# Reading a nanobody's interface with ThiS

The target is the thiamine biosynthesis protein ThiS from Cellvibrionaceae: MSHMHMIEISLNGELMQVPAGSLHTLIANTNPPGQPVAAAINGEFVPRSQHQQTQLQDGDLVDLVSPVGGG

The starting binder is a nanobody: DVQLVESGGGLVQAGGSLRLSCAASGFTVSSYDMYWGRQAPGKGREWVSGILSEGGTTAYASSVKGRFTISRDNAKNTLYLQMNNLKPEDTALYYCARDNGGGGPGGIDYWGQGTQVTVSS

Predicted structure:
């Protein structure tokens, strides 16, 4: 019986439970497909090319910044 | 040929301001994610700010948020870092970098030699 491992993070100041995984996966699950998103973890900016290799850990403080709507 | 040339560093007293420039050639600055990083003597590198190619979204390390502003001038093909309220802990070699990945496979493929910023207390 498989079981998804959940962790607790802060996303833009709000605590939530998310599946363990990469920063890329978190962004894909919380933003429109293809939307460019800038990110920081625990106060450190993470280049977009490094999102897939960046594993979230329990207790991470994640800040995401995306384009404002309207153009 | 891709080149990134930083300038604008120098010696400044705490509380002061500097504006760094990163002149790019061989590519269009707005077509790539662009970053500013820094490295203090005897310390590891840290990324301080970035500006995304699509939409121009900016982000900052918490240590500089509210004090530093990244921008670009497409007509001059130049990336900038406006640094206000400088602190001694901001003393570092500052370099700009290009991200060839843009959110996909790839990585930081070009960076400049850097410009030194020294903040006296």
């Amino acid at each position: 019986m498989s079981h998804m491992h959940m962790i607790e993070i802060s996303l833009n100041g709000e605590l939530m439970q998310v599946p363990a995984g990469s920063l890329h996966t978190l962004i894909a699950n919380t933003n429109p497909p293809g939307q460019p998103v800038a990110a920081a973890i625990n106060g450190e900016f993470v280049p977009r090319s490094q999102h897939q290799q960046t594993q979230l850990q329990d207790g991470d403080l994640v800040d995401l910044v995306s384009p404002v709507g309207g153009g | 040929d891709v080149q990134l040339v930083e300038s604008g560093g120098g010696l400044v007293q705490a509380g002061g301001s500097l504006r760094l420039s990163c002149a790019a050639s061989g590519f269009t600055v707005s077509s790539y994610d662009m970053y500013w990083g820094r490295q203090a003597p005897g310390k590891g590198r840290e990324w301080v700010s970035g500006i995304l190619s699509e939409g121009g979204t900016t982000a900052y390390a918490s240590s500089v948020k509210g004090r530093f502003t990244i921008s670009r001038d497409n007509a001059k093909n130049t990336l900038y870092l406006q640094m206000n309220n400088l602190k001694p802990e901001d003393t570092a070699l500052y370099y700009c970098a290009r991200d060839n990945g843009g959110g996909g496979p790839g990585g930081i493929d070009y960076w400049g030699q850097g410009t030194q910023v020294t903040v006296s207390s």

The site on ThiS runs from Pro36 through a short strand containing Ala38, along a loop bearing Phe45 and Pro47, and into a helix with Arg48 and Ser49. Val65, Ser66 and Pro67 lie alongside. Both chains are numbered sequentially, without an antibody numbering scheme.

All structures and changes in binding here are computed, not measured. Each trial mutates the incumbent, the best design so far, which is initially the starting nanobody.

## The glycines of CDR3

Q: Binder Gly104 only grazes target Ser49. Does G104Q make the predicted binding tighter or looser?

A: Neither; it is predicted to bind about as well, and the incumbent stays. Glutamine also just brushes Ser49, so its amide apparently finds no useful partner.

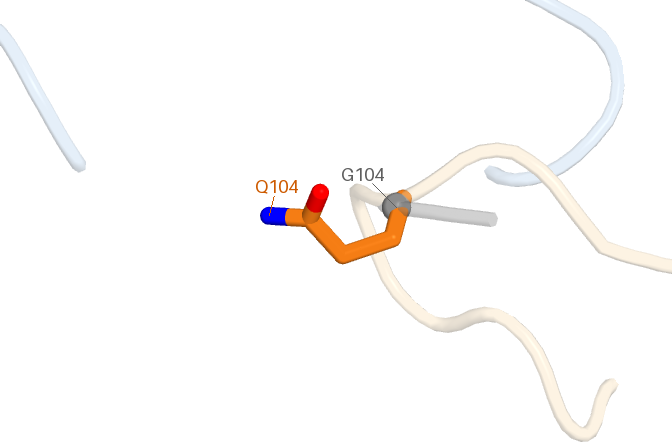
G104Q, with the old residue gray and the new one orange; target residues, blue in close-ups, are too distant to appear here. The close-ups each come from a single predicted structure, whose polar contacts are dashed; the discussion ignores those that don't recur across predictions.

Q: Binder Gly106 likewise skims target Ser49. What should we expect G106S to do to binding, if anything?

A: Probably nothing, by prediction, and it is not kept. The serine makes no lasting contact with ThiS.

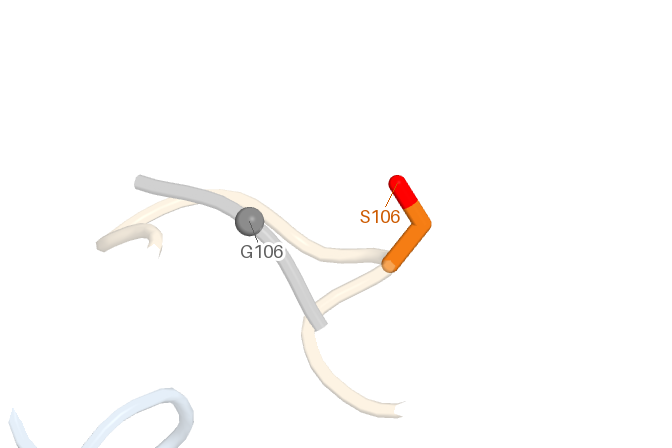
G106S, with the old binder laid onto the new pose and no target residue near enough to draw.

Q: Is weaker binding predicted for G106N, which puts an amide on that same glycine near target Ser49?

A: No, comparable binding is predicted, and glycine stays. Asparagine finds no steady partner either, suggesting that this position lies at the fringe of the interface.

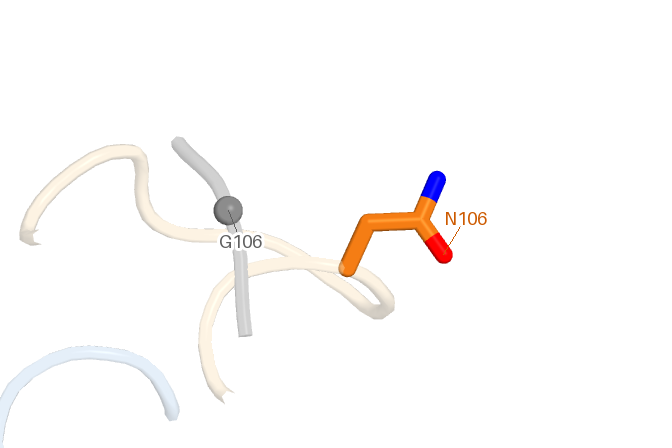
G106N, with no target residue near enough to draw.

## CDR2 and the contacts with the target helix

Q: In CDR2, binder Thr57 rests against target Val65 and Ser66. If T57V were built, would it beat the incumbent?

A: Most likely, yes: the predicted gain is large, and T57V is carried forward. Valine keeps both contacts and adds target Pro36 and Pro67. It has threonine's branched shape with a methyl replacing the hydroxyl, which plausibly suits these mostly nonpolar neighbours.

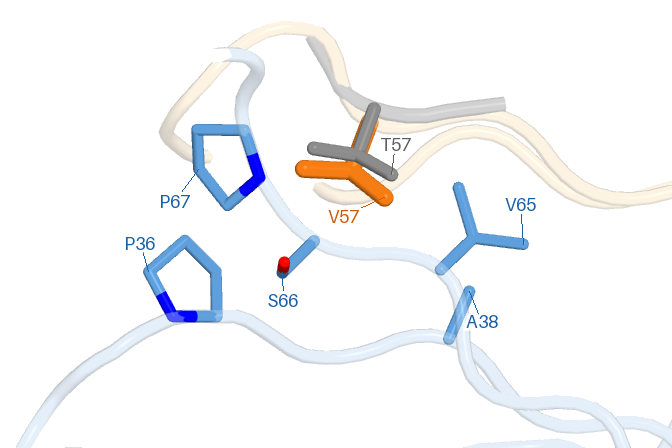
T57V among target Pro36, Ala38, Val65, Ser66 and Pro67.

Q: Binder Val57 now meets target Pro36, Val65, Ser66 and Pro67. Is V57L predicted to bind more tightly or more loosely?

A: More loosely, so valine stays. Leucine retains the other contacts but loses Val65. It is longer and branches farther from the backbone, so shape seems to matter as well as nonpolar character.

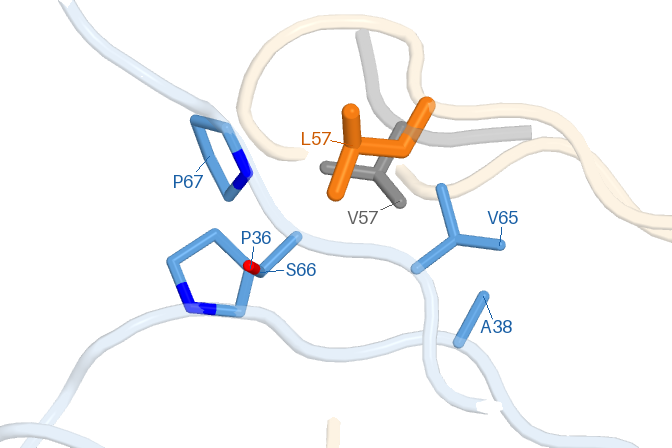
V57L among target Pro36, Ala38, Val65, Ser66 and Pro67.

Q: In CDR3, binder Asp99 lies against target Ser49 and hydrogen-bonds to its side chain and backbone. What would you expect of D99Y?

A: Much weaker predicted binding, so it is dropped. No reliable pose emerges to show new contacts. A bulky phenol probably cannot reproduce the compact carboxylate's hydrogen bonds.

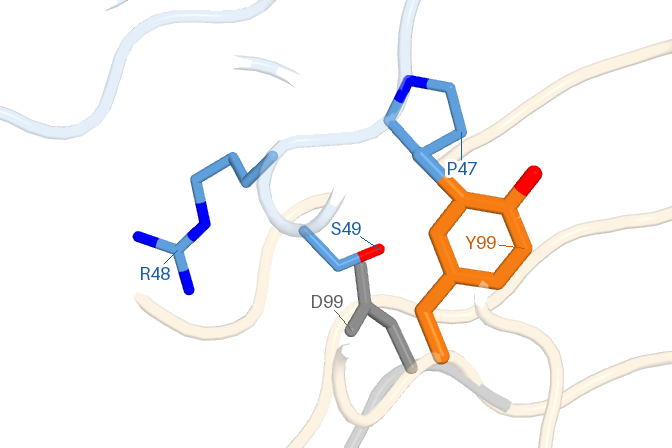
D99Y beside target Pro47, Arg48 and Ser49.

Q: Binder Leu52, in CDR2, nestles against target Pro36, Val37, Ala38 and Arg48. Would one anticipate a loss from L52I?

A: Yes, far weaker binding is predicted, and leucine remains. Isoleucine touches the same residues, and binder Ser62 even gains a hydrogen bond to the backbone of target Gly43. The contacts do not explain this loss.

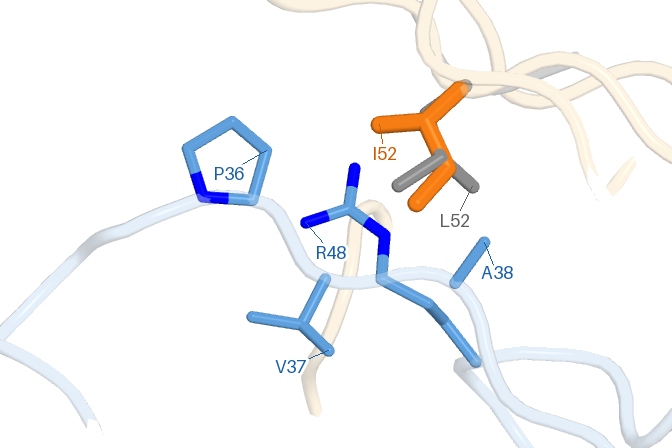
L52I against target Pro36, Val37, Ala38 and Arg48.

Q: In CDR1, binder Asp33 forms a salt bridge with target Arg48. Would D33E, once built, outdo the incumbent?

A: Probably not; it is predicted to fall far short and is discarded. Its placement on ThiS is uncertain. The charge is unchanged, so the extra methylene may put the carboxylate out of position.

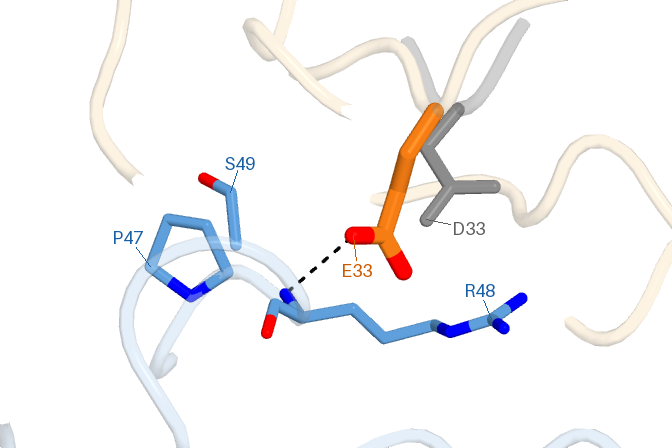
D33E near target Pro47, Arg48 and Ser49.

Q: Return to binder Val57, against target Pro36, Val65, Ser66 and Pro67. Does V57M tighten or loosen the modelled binding?

A: It loosens it greatly, and valine stays. Methionine reaches all the same residues, so the contacts offer no explanation. Holding its flexible chain still may carry a cost.

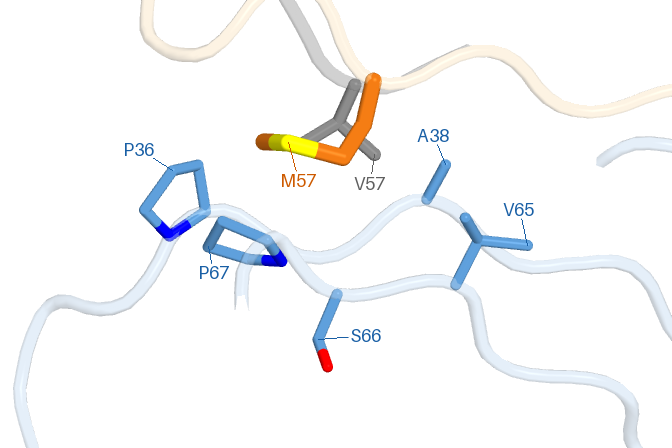
V57M among target Pro36, Ala38, Val65, Ser66 and Pro67.

Q: D33A puts a methyl side chain where binder Asp33 pairs with target Arg48. What effect should we expect, if any?

A: A large predicted weakening, so aspartate remains. The variant has no dependable pose, and alanine cannot form a salt bridge. Together with D33E, this suggests that both charge and reach matter.

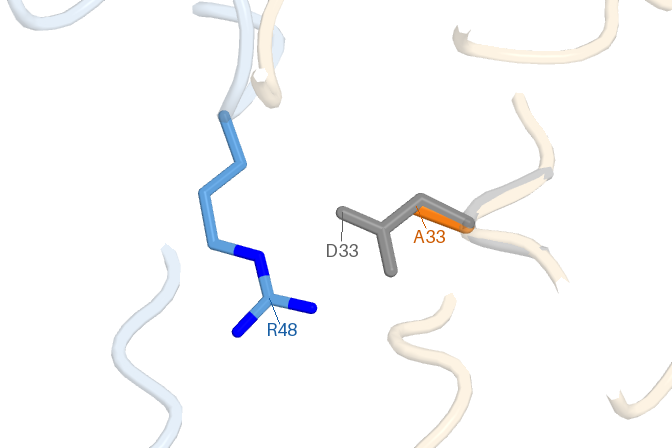
D33A with target Arg48, the variant laid onto the earlier design's pose.

Q: Binder Thr58, in CDR2, makes only glancing contact with target Val65. Is T58W expected to bind less well?

A: Yes, much weaker binding is expected, and threonine stays. Tryptophan merely brushes target Ala38 and Val65, while binder Val57 loses its contact with Val65. The large ring seems to disturb its neighbour and offer little in return.

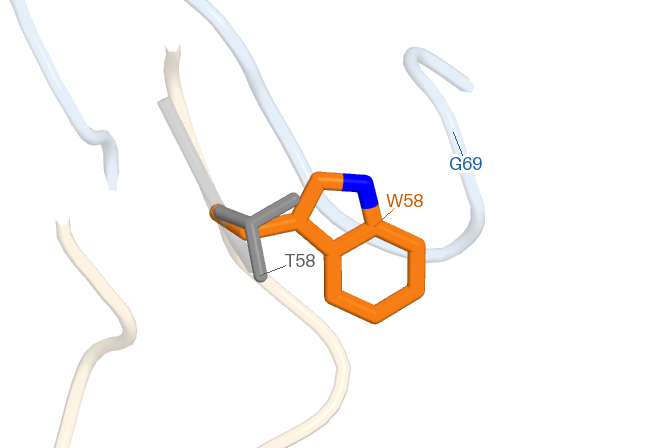
T58W with target Gly69.

Q: D99L makes binder Asp99, the hydrogen-bonding partner of target Ser49, nonpolar. Would this variant beat the incumbent?

A: Probably not; its predicted binding falls short, and it is set aside. The pose shifts, with leucine settling against target Phe45 and Pro47. Binder Ser53 gains a hydrogen bond to target Arg48, and binder Val57 reaches target Ala38. However, binder Tyr35 loses its hold on target Pro47 and the Arg48 backbone. The new contacts apparently do not repay these losses and the missing Ser49 bonds.

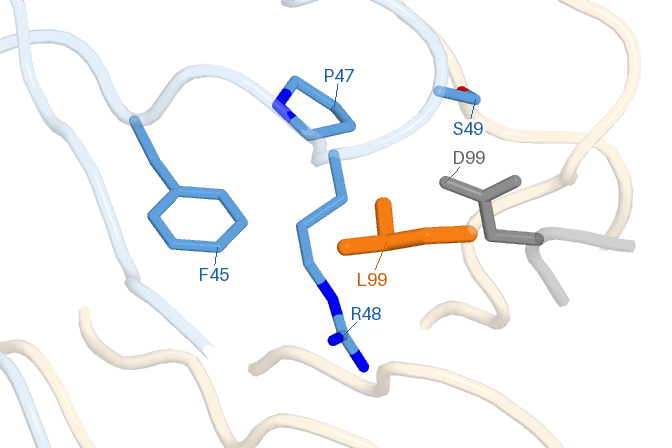
D99L beside target Phe45, Pro47, Arg48 and Ser49.

## Around target Phe45 and Ser49

Q: Binder Tyr35, in CDR1, lies against target Phe45 and Pro47 and hydrogen-bonds to the backbone of target Arg48. Is Y35P predicted to bind more tightly or more loosely?

A: More tightly, and it joins T57V in the incumbent. Proline keeps only the Phe45 contact, but binder Asp99 gains a hydrogen bond to the Arg48 backbone. Removing the tyrosine ring may let that aspartate sit closer to the target helix.

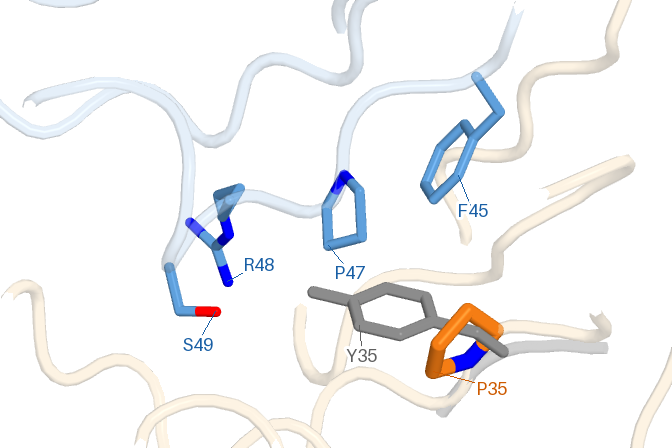
Y35P beside target Phe45, Pro47, Arg48 and Ser49.

Q: Binder Asp99 now bonds to the backbones of target Arg48 and Ser49, and to the Ser49 side chain. What do you expect D99W to do?

A: Weaken binding sharply, according to the prediction, so it is dropped. No trustworthy pose is found. As with tyrosine and leucine, the likely problem is the loss of a small acceptor suited to the backbone amides at the start of a helix.

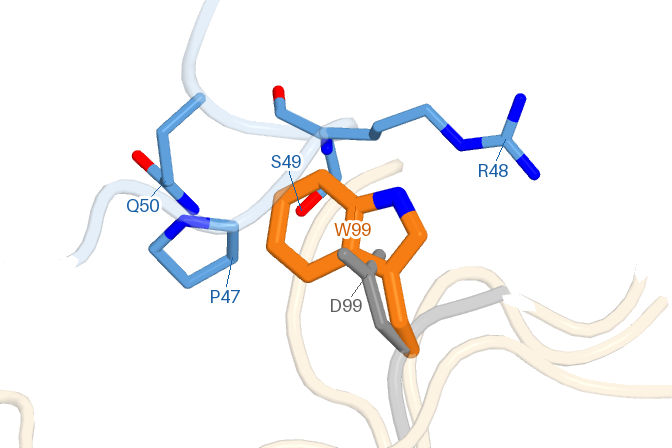
D99W with target Pro47, Arg48, Ser49 and Gln50, the variant laid onto the earlier design's pose.

## CDR2 along the target strands

Q: Binder Ala59 sits against target Ala38 and Phe45. Would poorer binding be expected from A59K?

A: Yes, far poorer binding is predicted, and alanine stays. The pose is too uncertain to read, but a long, charged lysine plausibly fits badly where a methyl group meets a nonpolar surface.

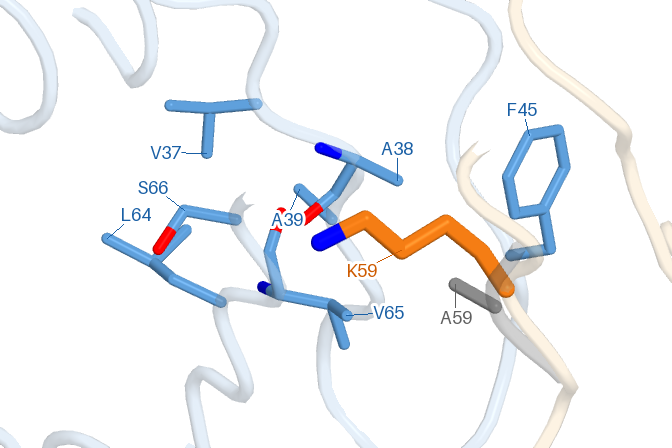
A59K laid onto the earlier design's pose, with target residues including Ala38, Phe45 and Val65.

Q: In this incumbent, binder Val57 touches target Val65, Ser66 and Pro67. If we built V57A, would it come out ahead?

A: Probably not; it is predicted to fall far behind and is not kept. Alanine holds only Pro67, and binder Glu54 loses both its contact with target Pro36 and its salt bridge to target Arg48. Valine's bulk may help seat the surrounding loop.

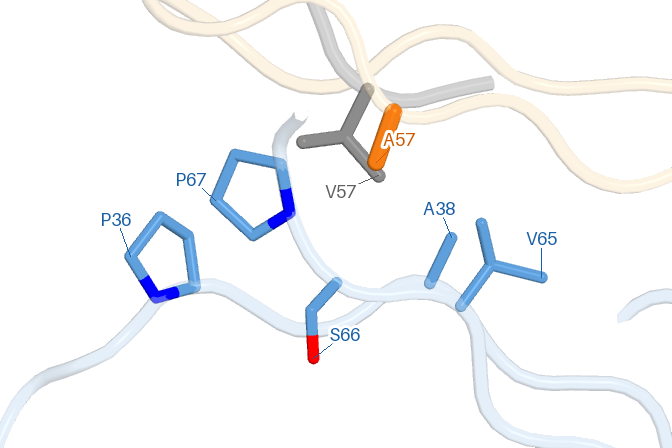
V57A among target Pro36, Ala38, Val65, Ser66 and Pro67.

Q: Binder Leu52 still spans target Pro36, Val37, Ala38 and Arg48. Is the computed binding of L52V tighter or looser?

A: Much looser, so leucine remains. Valine keeps Pro36 and Ala38 but misses Val37 and Arg48. Since isoleucine also fares badly with its contacts intact, the position may need leucine's branching pattern as well as its length.

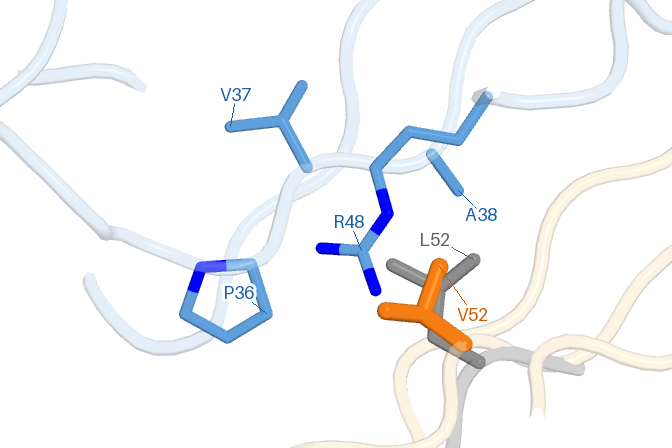
L52V with target Pro36, Val37, Ala38 and Arg48.

## The whole interface

The best design overall is T57V+Y35P: DVQLVESGGGLVQAGGSLRLSCAASGFTVSSYDMPWGRQAPGKGREWVSGILSEGGVTAYASSVKGRFTISRDNAKNTLYLQMNNLKPEDTALYYCARDNGGGGPGGIDYWGQGTQVTVSS

It is predicted to bind far better than the starting nanobody, with moderate confidence in the modelled interface.

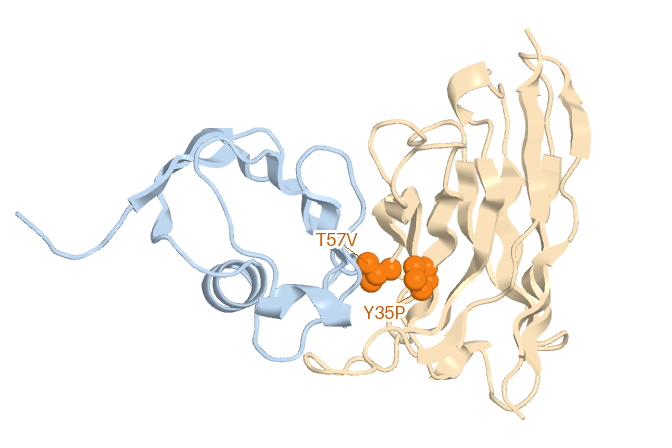
The final complex, with ThiS pale blue, the binder pale orange and the T57V+Y35P side chains as orange spheres.

At the target helix, the predictions favor short acidic side chains: binder Asp33 to pair with target Arg48, and binder Asp99 to bond with target Ser49 and the nearby backbone. At binder position 35, proline is preferred to tyrosine.

Across the nonpolar surface, they favor closely fitted shapes: binder Leu52 over target Pro36 to Ala38, binder Val57 against target Val65 to Pro67, and the small binder Ala59 beside target Phe45. Binder Trp47, Glu54, Ser62 and Ile108 also make contacts, though no trial tests them.

The predictions discourage replacing either aspartate, resizing Val57, reshaping Leu52, or putting tryptophan at binder position 58 or lysine at 59. The polar side chains tried on the CDR3 glycines bring no expected benefit.